Student: How can a small helical binder cover a site that mixes greasy and aromatic side chains with charges of both signs? The target is an RmlC-like cupin from Annulohypoxylon.

Target sequence: MAAKQLMTPPDIPVNLVRAKAGETFMLGTVQIRVMEDGSNTHDRLGTAEFIVPPNTDGPPKHWHEMHDETFLVLSGRMRFFIKDGGIVDCTEGDYVTVPVRSVHTWGTLDEGCKFPNTFTPAYYINYFKLLSQLSEAGKPMDKEINAKAMTYFATIGVD

Starting binder: MTKLEKYIEKYELLVKLQKEYQEIAEKNVKELIENDPESSFKFMEEVLKEFSKRRDEIYEKYA

This is the structural model for those sequences.
Amino acid sequence: MAAKQLMTPPDIPVNLVRAKAGETFMLGTVQIRVMEDGSNTHDRLGTAEFIVPPNTDGPPKHWHEMHDETFLVLSGRMRFFIKDGGIVDCTEGDYVTVPVRSVHTWGTLDEGCKFPNTFTPAYYINYFKLLSQLSEAGKPMDKEINAKAMTYFATIGVD
Amino acid sequence: MTKLEKYIEKYELLVKLQKEYQEIAEKNVKELIENDPESSFKFMEEVLKEFSKRRDEIYEKYA
């Protein structure tokens, strides 16, 4: 007697984004390439590739109320700044998980970096799109505007 | 209730809460792009506080 299939196989397609494909935009000198905006995952998962040049300051220290996020360093050197003055340097193959409510930021020194940045849920990718849209609209990207934008994406700054 | 049942119920409540926040935020994001409305920002601060409170209540209920 042949084994019965437990459930009807679903028909949700696998989605492939080739290298150099995907919506790409600049946030200052940082290049962001959206590889999964959540549209294929019911917003459960989103991923964008960041290419960060040397001597790049990231955002102010902050935490998220909605999402977890991950960083996998594909090349270069990424400096993480965490709670209580902690500093961690990450290089190729290093993996960072930033859970909800974990205070952090990041930057680069003499060496840039490249990493996919994954978000659960995907919604937070829209923060980067908003910042790009504000820049295209000629609005200055200062601390006050960034703080307002962060709030819309459940993100709270710390000094 | 089984561990699985607790997990499913918790997840469904968190997803619903997330979607509610996202809908409110999306509506107000357009105003930030076109204008610079202080009232919209102040409103979103209160929405964020409520989201965080309800999220914590869900975590506590299903701890």
């Amino acid at each position: 007697m042949a084994a019965k299939q437990l459930m009807t196989p679903p028909d949700i397609p696998v989605n492939l984004v080739r290298a150099k494909a995907g919506e790409t935009f600049m946030l200052g000198t940082v290049q962001i390439r959206v590889m999964e905006d959540g549209s294929n995952t019911h917003d459960r998962l989103g991923t964008a590739e960041f290419i960060v040049p040397p001597n790049t300051d990231g955002p102010p220290k902050h935490w998220h109320e909605m999402h977890d996020e991950t960083f996998l360093v594909l090349s270069g050197r990424m400096r993480f700044f965490i709670k209580d003055g902690g500093i961690v340097d990450c290089t190729e193959g290093d993996y960072v998980t930033v859970p909800v409510r974990s205070v952090h930021t990041w930057g680069t020194l003499d060496e840039g970096c490249k990493f996919p940045n994954t978000f659960t849920p995907a919604y937070y990718i829209n923060y980067f799109k908003l910042l790009s849209q504000l820049s295209e609209a000629g609005k200055p990207m200062d601390k006050e505007i960034n703080a307002k934008a962060m709030t819309y994406f459940a993100t709270i700054g710390v000094d | 209730m089984t561990k699985l049942e607790k997990y499913i119920e918790k997840y469904e409540l968190l997803v619903k809460l997330q979607k509610e926040y996202q809908e409110i935020a999306e509506k107000n994001v357009k105003e930030l792009i076109e204008n610079d409305p202080e009232s919209s920002f102040k409103f979103m601060e209160e929405v964020l506080k409520e989201f965080s409170k309800r999220r914590d209540e869900i975590y506590e209920k299903y701890a």

Tutor: It has to bury nonpolar surface without stranding charged groups away from water or a partner. The binder lays two helices across target helices and loops. All the structures here are models, and every effect on binding is predicted from them rather than measured. We compare each mutant with the parent sequence, meaning the best binder so far.

Student: The first mutant has aspartate in place of Glu26, asparagine in place of Glu34 and glutamine in place of Ser40. Glu26 rests on target Tyr123, Glu34 grazes target Lys139, and Ser40 hydrogen-bonds to target Tyr152. What happens?

Tutor: The modelled interaction gets weaker, and no reliable complex emerges. Aspartate may be too short, or glutamine too bulky, but the substitutions cannot be judged separately.

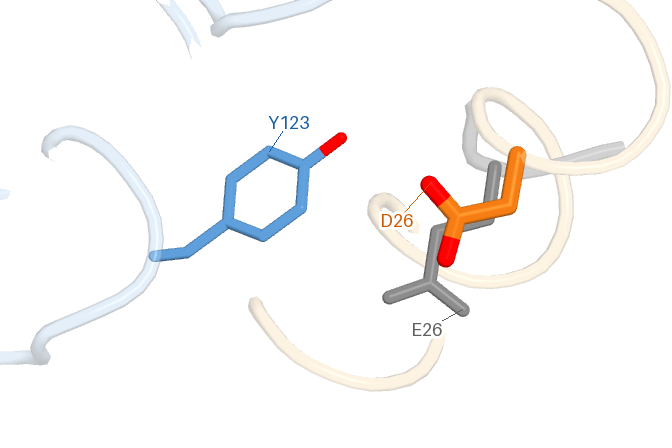
Aspartate in place of Glu26 near Tyr123, with the old side chain gray, the new one orange and target residues blue. Dashes in these pictures mark polar contacts in a single prediction; the discussion ignores those that don't recur across predictions.

Student: What about methionine in place of Leu32, threonine in place of Phe41 and leucine in place of Asp56? On the target, Leu32 touches Ala149 and Tyr152, Phe41 touches Lys148 and Thr151, and Asp56 forms a salt bridge with Arg101.

Tutor: That is expected to hurt, and the binder's placement becomes uncertain. Giving up both an aromatic ring and a charge pair is a plausible cause.

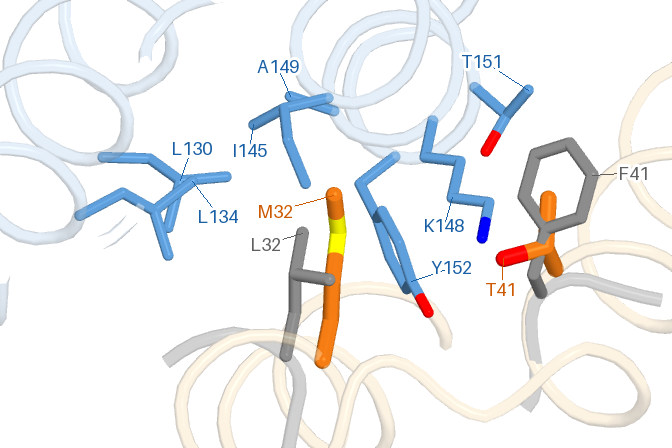
Methionine in place of Leu32 and threonine in place of Phe41, near target Lys148, Ala149, Thr151 and Tyr152.

Student: Suppose we put lysine in place of Leu32, tryptophan in place of Asp56, and glutamine in place of Ser52, which hydrogen-bonds to target Glu65.

Tutor: The predicted effect is strongly negative, with no trustworthy arrangement to inspect. Lysine may bring charge into a nonpolar contact, while tryptophan cannot replace the salt bridge.

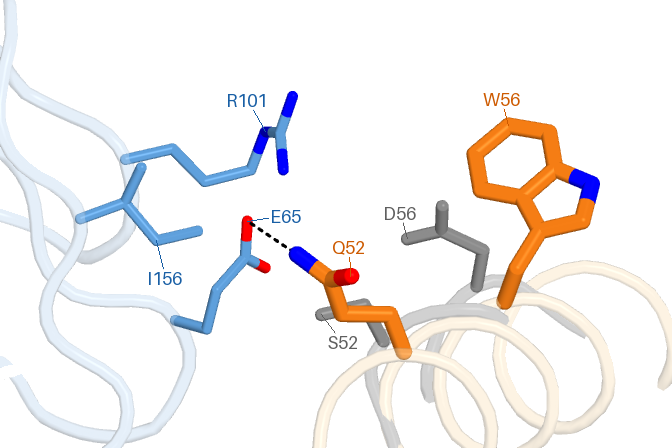
Glutamine in place of Ser52 and tryptophan in place of Asp56, near target Glu65 and Arg101.

Student: And just valine in place of Ile33? The isoleucine leans on target Leu130, and its backbone hydrogen-bonds to target Lys139.

Tutor: This mutant is expected to be a weaker binder, and its position is unresolved. Valine is only one carbon smaller, which suggests that reach toward Leu130 matters.

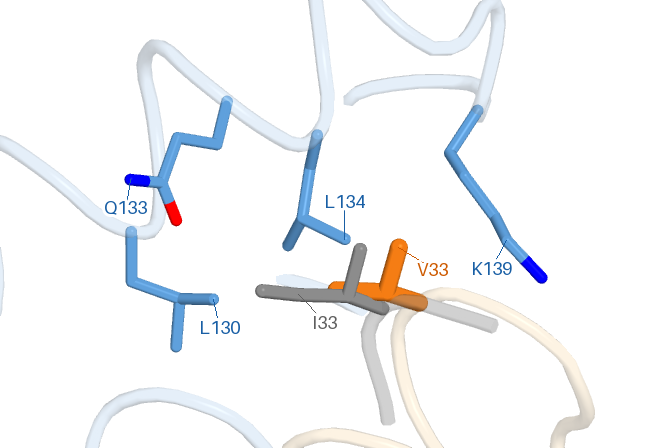
Valine in place of Ile33, near target Leu130, Leu134 and Lys139.

Student: Next come glutamate in place of Tyr21, alanine in place of Val29 and glutamine in place of Met44. Tyr21 contacts target Met66 and Ala154 and hydrogen-bonds to the Thr151 backbone. Val29 meets target Leu130, Tyr152 and Phe153, and Met44 also meets Tyr152.

Tutor: The predicted effect is negative, and the model settles on no convincing complex. Each substitution removes nonpolar surface, probably leaving the target's hydrophobic patch poorly covered. The starting binder is still the parent sequence.

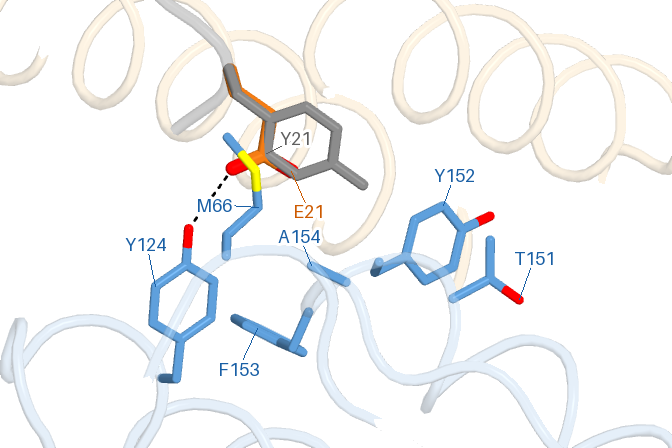
Glutamate in place of Tyr21, near target Met66, Thr151 and Ala154.

Student: What does glutamate in place of Gln18 do? The glutamine lies against target Met66 and Pro121.

Tutor: The modelled interaction gets stronger, so Glu18 enters the parent sequence. It keeps the Met66 contact but shows no new salt bridge, and the contacts do not explain the gain.

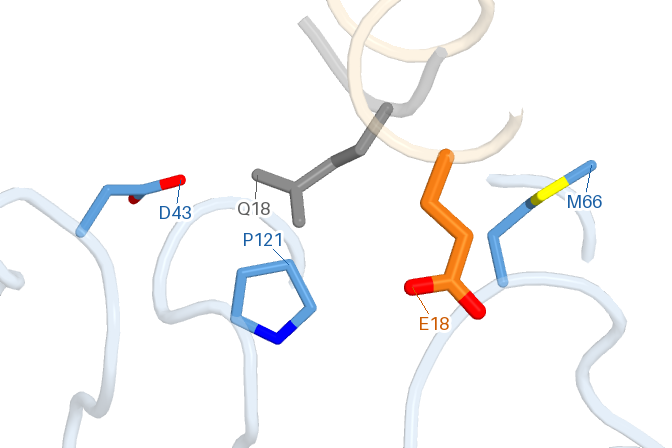
Glutamate in place of Gln18, near target Asp43, Met66 and Pro121.

Student: Now take tyrosine in place of Glu18, isoleucine in place of Leu32 and proline in place of Glu38. Glu18 touches target Met66. Leu32 here contacts target Lys148, Ala149 and Tyr152, with a backbone hydrogen bond to Lys139. Glu38 pairs with target Lys148 but sits near the like-charged Glu144.

Tutor: The predicted effect is about neutral, and none is kept. Tyr18 adds target Pro121, Ile32 reaches target Leu130 and Leu134, and Pro38 has no lasting partner. Extra packing may offset the lost polar contacts.

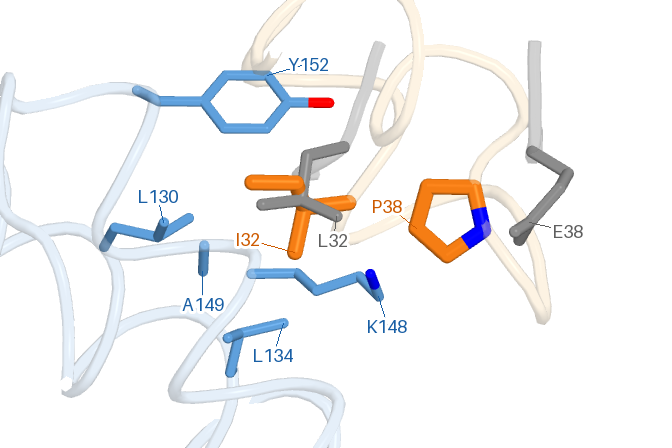
Isoleucine in place of Leu32 and proline in place of Glu38, near target Leu130, Leu134, Lys148 and Tyr152.

Student: How about glutamine in place of Arg55? The arginine makes a salt bridge and a backbone hydrogen bond with target Glu65, and lies along target Val100 and Arg101 despite the latter's positive charge.

Tutor: It is expected to hurt. Glutamine still hydrogen-bonds to Glu65, but the salt bridge and the packing on Val100 and Arg101 disappear. Arginine's length and charge seem to outweigh the nearby repulsion.

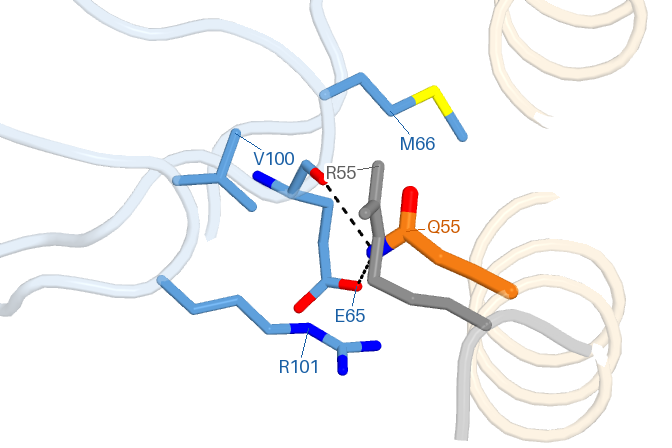
Glutamine in place of Arg55, near target Glu65, Val100 and Arg101.

Student: Consider arginine in place of Tyr21, isoleucine in place of Asp36 and histidine in place of Asp56. Tyr21 sits against target Met66 and Ala154, while the aspartates pair with target Lys148 and Arg101, respectively.

Tutor: The modelled interaction gets much weaker, and no dependable binding geometry remains. The mutant removes acidic partners and puts a charge beside nonpolar groups, and either could be responsible.

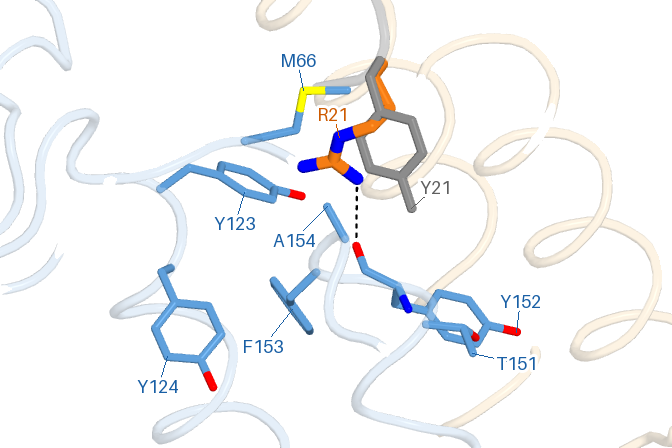
Arginine in place of Tyr21, near target Met66, Tyr152 and Ala154.

Student: What of glutamate in place of Gln22, phenylalanine in place of Leu32 and tyrosine in place of Phe51? Gln22 hydrogen-bonds to target Asp43 and touches Tyr123. Leu32 lies on target Lys148, Ala149 and Tyr152, and Phe51 on target Met66.

Tutor: The mutant is expected to be a stronger binder, and all three join the parent sequence. Glu22 touches target Met66 and Tyr123, Phe32 extends to target Ile145, and Tyr51 adds target Glu65. Binder Lys19 now forms a salt bridge with Asp43, though Arg55 loses its hydrogen bond to the Glu65 backbone. Fuller packing may explain the gain, but no substitution can be credited alone.

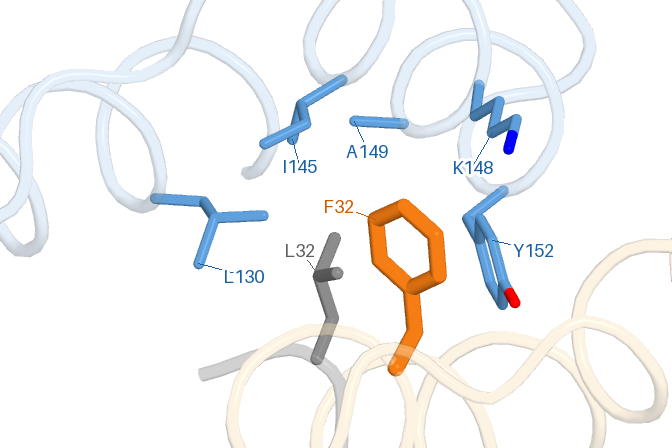
Phenylalanine in place of Leu32, near target Ile145, Lys148, Ala149 and Tyr152.

Student: And glutamate in place of Val15, which has no regular contact with the target?

Tutor: The modelled interaction is essentially unchanged, so Val15 stays. Despite small contact shifts elsewhere, glutamate finds no partner either, probably because this position lies outside the interface.

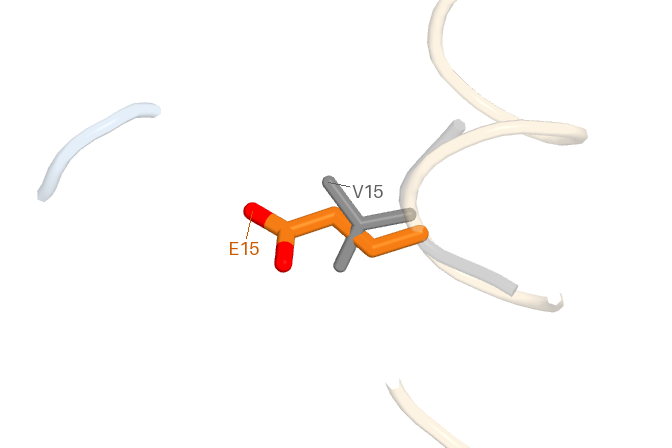
Glutamate in place of Val15, with no target residue close enough to draw.

Student: What about phenylalanine in place of Tyr21? That removes the hydroxyl from a residue that touches target Met66 and Ala154 and hydrogen-bonds to the Thr151 backbone.

Tutor: The predicted effect is positive, and Phe21 is carried forward. The hydrogen bond goes, but the ring keeps its neighbours and adds target Tyr152. Burying a hydroxyl costs it its contact with water, and that bond may not have repaid the cost. A preference for a nonpolar ring also fits the mutants carrying glutamate or arginine here.

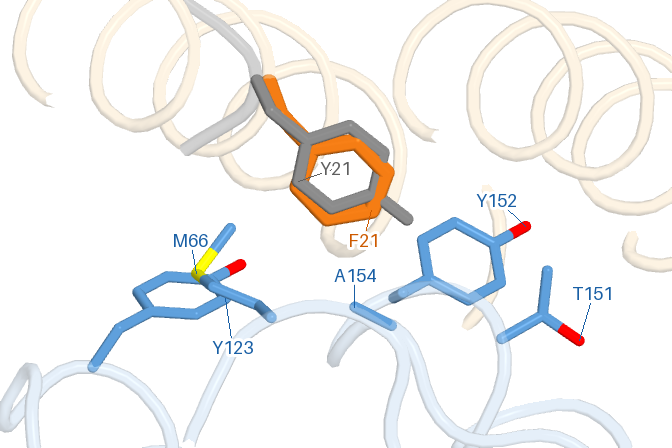
Phenylalanine in place of Tyr21, near target Met66, Thr151, Tyr152 and Ala154.

Student: Then glycine in place of Met44, whose side chain rests on target Tyr152?

Tutor: The modelled interaction gets weaker. Glycine only skims target Thr151 and Tyr152, and binder Ser40 and Phe41 lose their hydrogen bonds to Tyr152. Methionine probably fills space that steadies this region, and glycine may also loosen the helix.

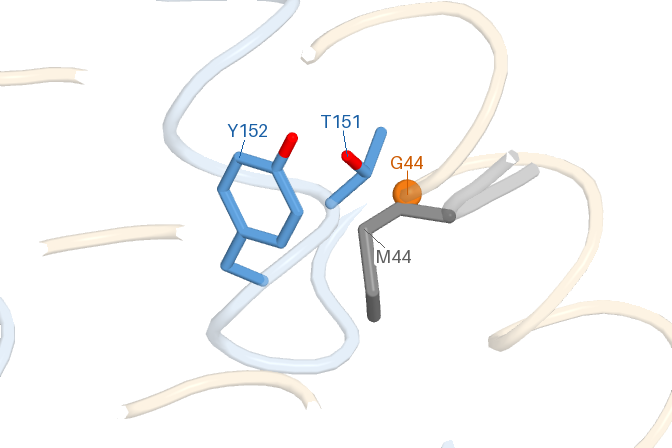
Glycine in place of Met44, near target Thr151 and Tyr152.

Student: Take glycine in place of Ala25, tyrosine in place of Phe41 and lysine in place of Glu45. Ala25 touches target Tyr152. Phe41 contacts target Lys148 and Thr151, with a backbone hydrogen bond to Tyr152, and Glu45 just brushes Thr151.

Tutor: Together they are expected to help, and the parent sequence takes all three. Tyr41 keeps the Lys148 contact and the backbone bond, while Gly25 and Lys45 hardly meet the target. Binder Phe21 and Glu26 now pack against target Tyr123. Perhaps glycine lets the first helix settle closer, though its contribution is not isolated.

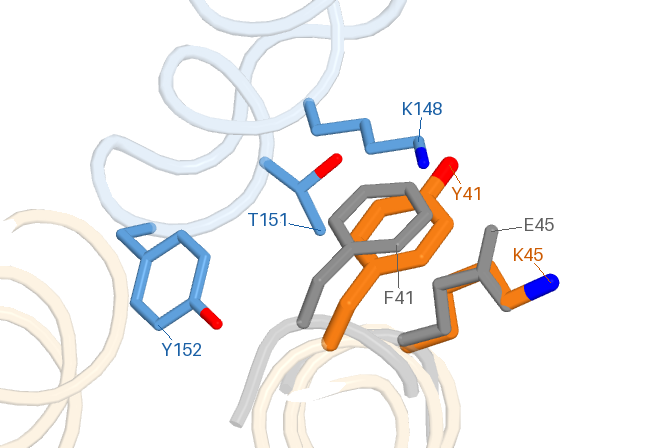
Tyrosine in place of Phe41 and lysine in place of Glu45, near target Lys148, Thr151 and Tyr152.

Student: How do glutamine in place of Lys30, alanine in place of Ile33 and tyrosine in place of Arg55 fare? Lys30 has no steady partner, Ile33 now nestles against target Leu130, Leu134 and Met141, and Arg55 touches target Val100.

Tutor: This is expected to be a weaker binder. Gln30 stays free and Tyr55 lies on target Val100 and Arg101, but Ala33 scarcely reaches the leucines. That loss is a likely contributor, since valine alone at this position is also predicted to hurt.

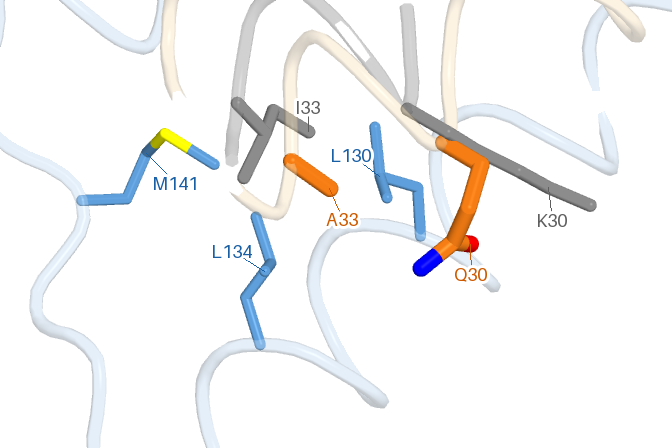
Alanine in place of Ile33 and glutamine in place of Lys30, near target Leu130, Leu134 and Met141.

Student: What about lysine in place of Glu26, aspartate in place of Asn28 and lysine in place of Leu48? Glu26 has hydrogen bonds with target Tyr123 and Asn126, and Asn28 touches target Tyr152. Leu48 sits among target Glu65, Thr151, Ala154 and Ile156.

Tutor: They are expected to hurt badly, and the binder has no well-defined placement. Lysine at 48 could bury a charge, and at 26 its side chain cannot accept hydrogen bonds as glutamate does. Their separate costs are unknown.

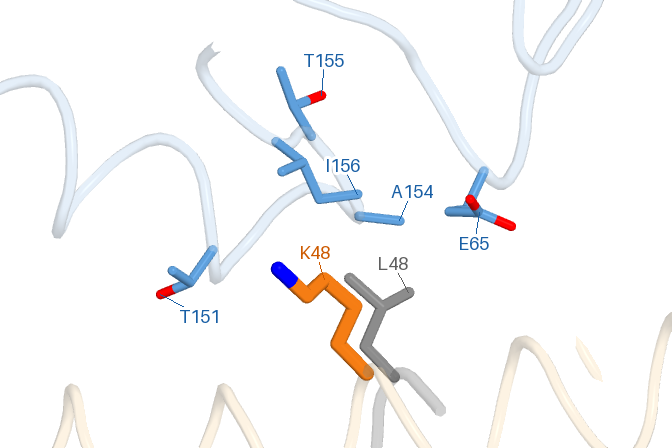
Lysine in place of Leu48, near target Glu65, Thr151, Ala154 and Ile156.

Student: And leucine in place of Arg55, which rests on target Val100?

Tutor: The predicted effect is negative, so arginine stays. Leucine contacts target Glu65 and Met66 instead, while binder Phe21 and Glu26 stop packing on target Tyr123. As with glutamine, the shorter side chain may not reach Val100.

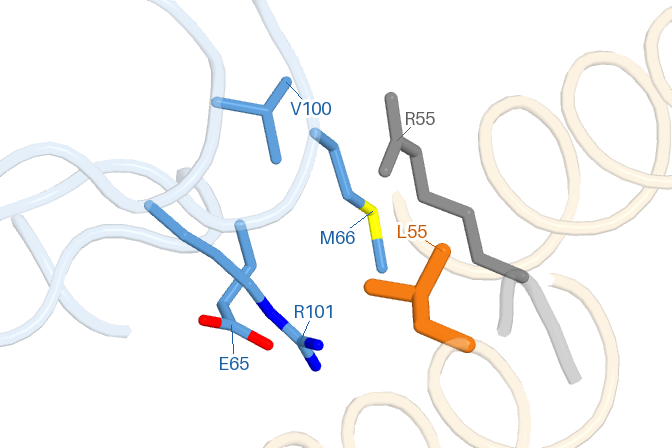
Leucine in place of Arg55, near target Glu65, Met66, Val100 and Arg101.

Student: Which sequence comes out best overall?

Tutor: The one carrying Glu18, Phe21, Glu22, Gly25, Phe32, Tyr41, Lys45 and Tyr51. It is expected to be a much stronger binder than the start, and its interface is predicted with confidence.

Final binder: MTKLEKYIEKYELLVKLEKEFEEIGEKNVKEFIENDPESSYKFMKEVLKEYSKRRDEIYEKYA

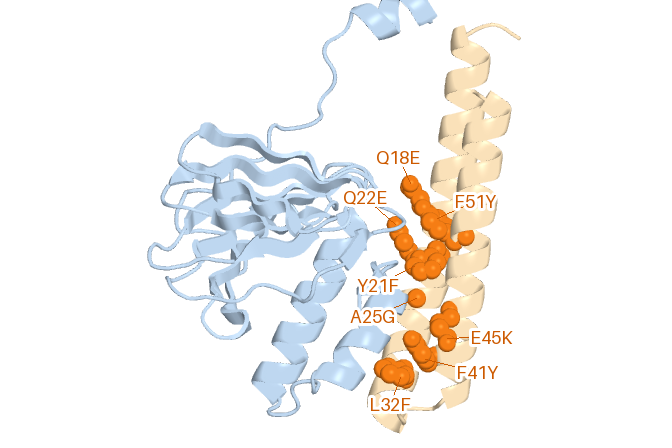
The whole final complex, with the target pale blue, the binder pale orange and side chains that differ from the start as orange spheres.

Student: So what does this target want from a binder?

Tutor: The predictions favor nonpolar coverage around target Tyr152, Met66 and Leu130. Single substitutions support a ring without a hydroxyl at binder position 21, isoleucine's reach at 33 and a substantial side chain such as methionine at 44. They also support arginine at 55 and, for unclear reasons, glutamate at 18.

Combined substitutions suggest, less firmly, aromatic rings at binder positions 32, 41 and 51 and aliphatic side chains at 29 and 48. Around that core, binder Lys19 pairs with target Asp43, Glu26 with Asn126, Ser40 with Tyr152, Ser52 with Glu65 and Asp56 with Arg101. The predictions disfavor shortening the side chains at 33, 44 or 55, and they tend to go against mutants that remove Asp56 or put charges at 21, 32 or 48.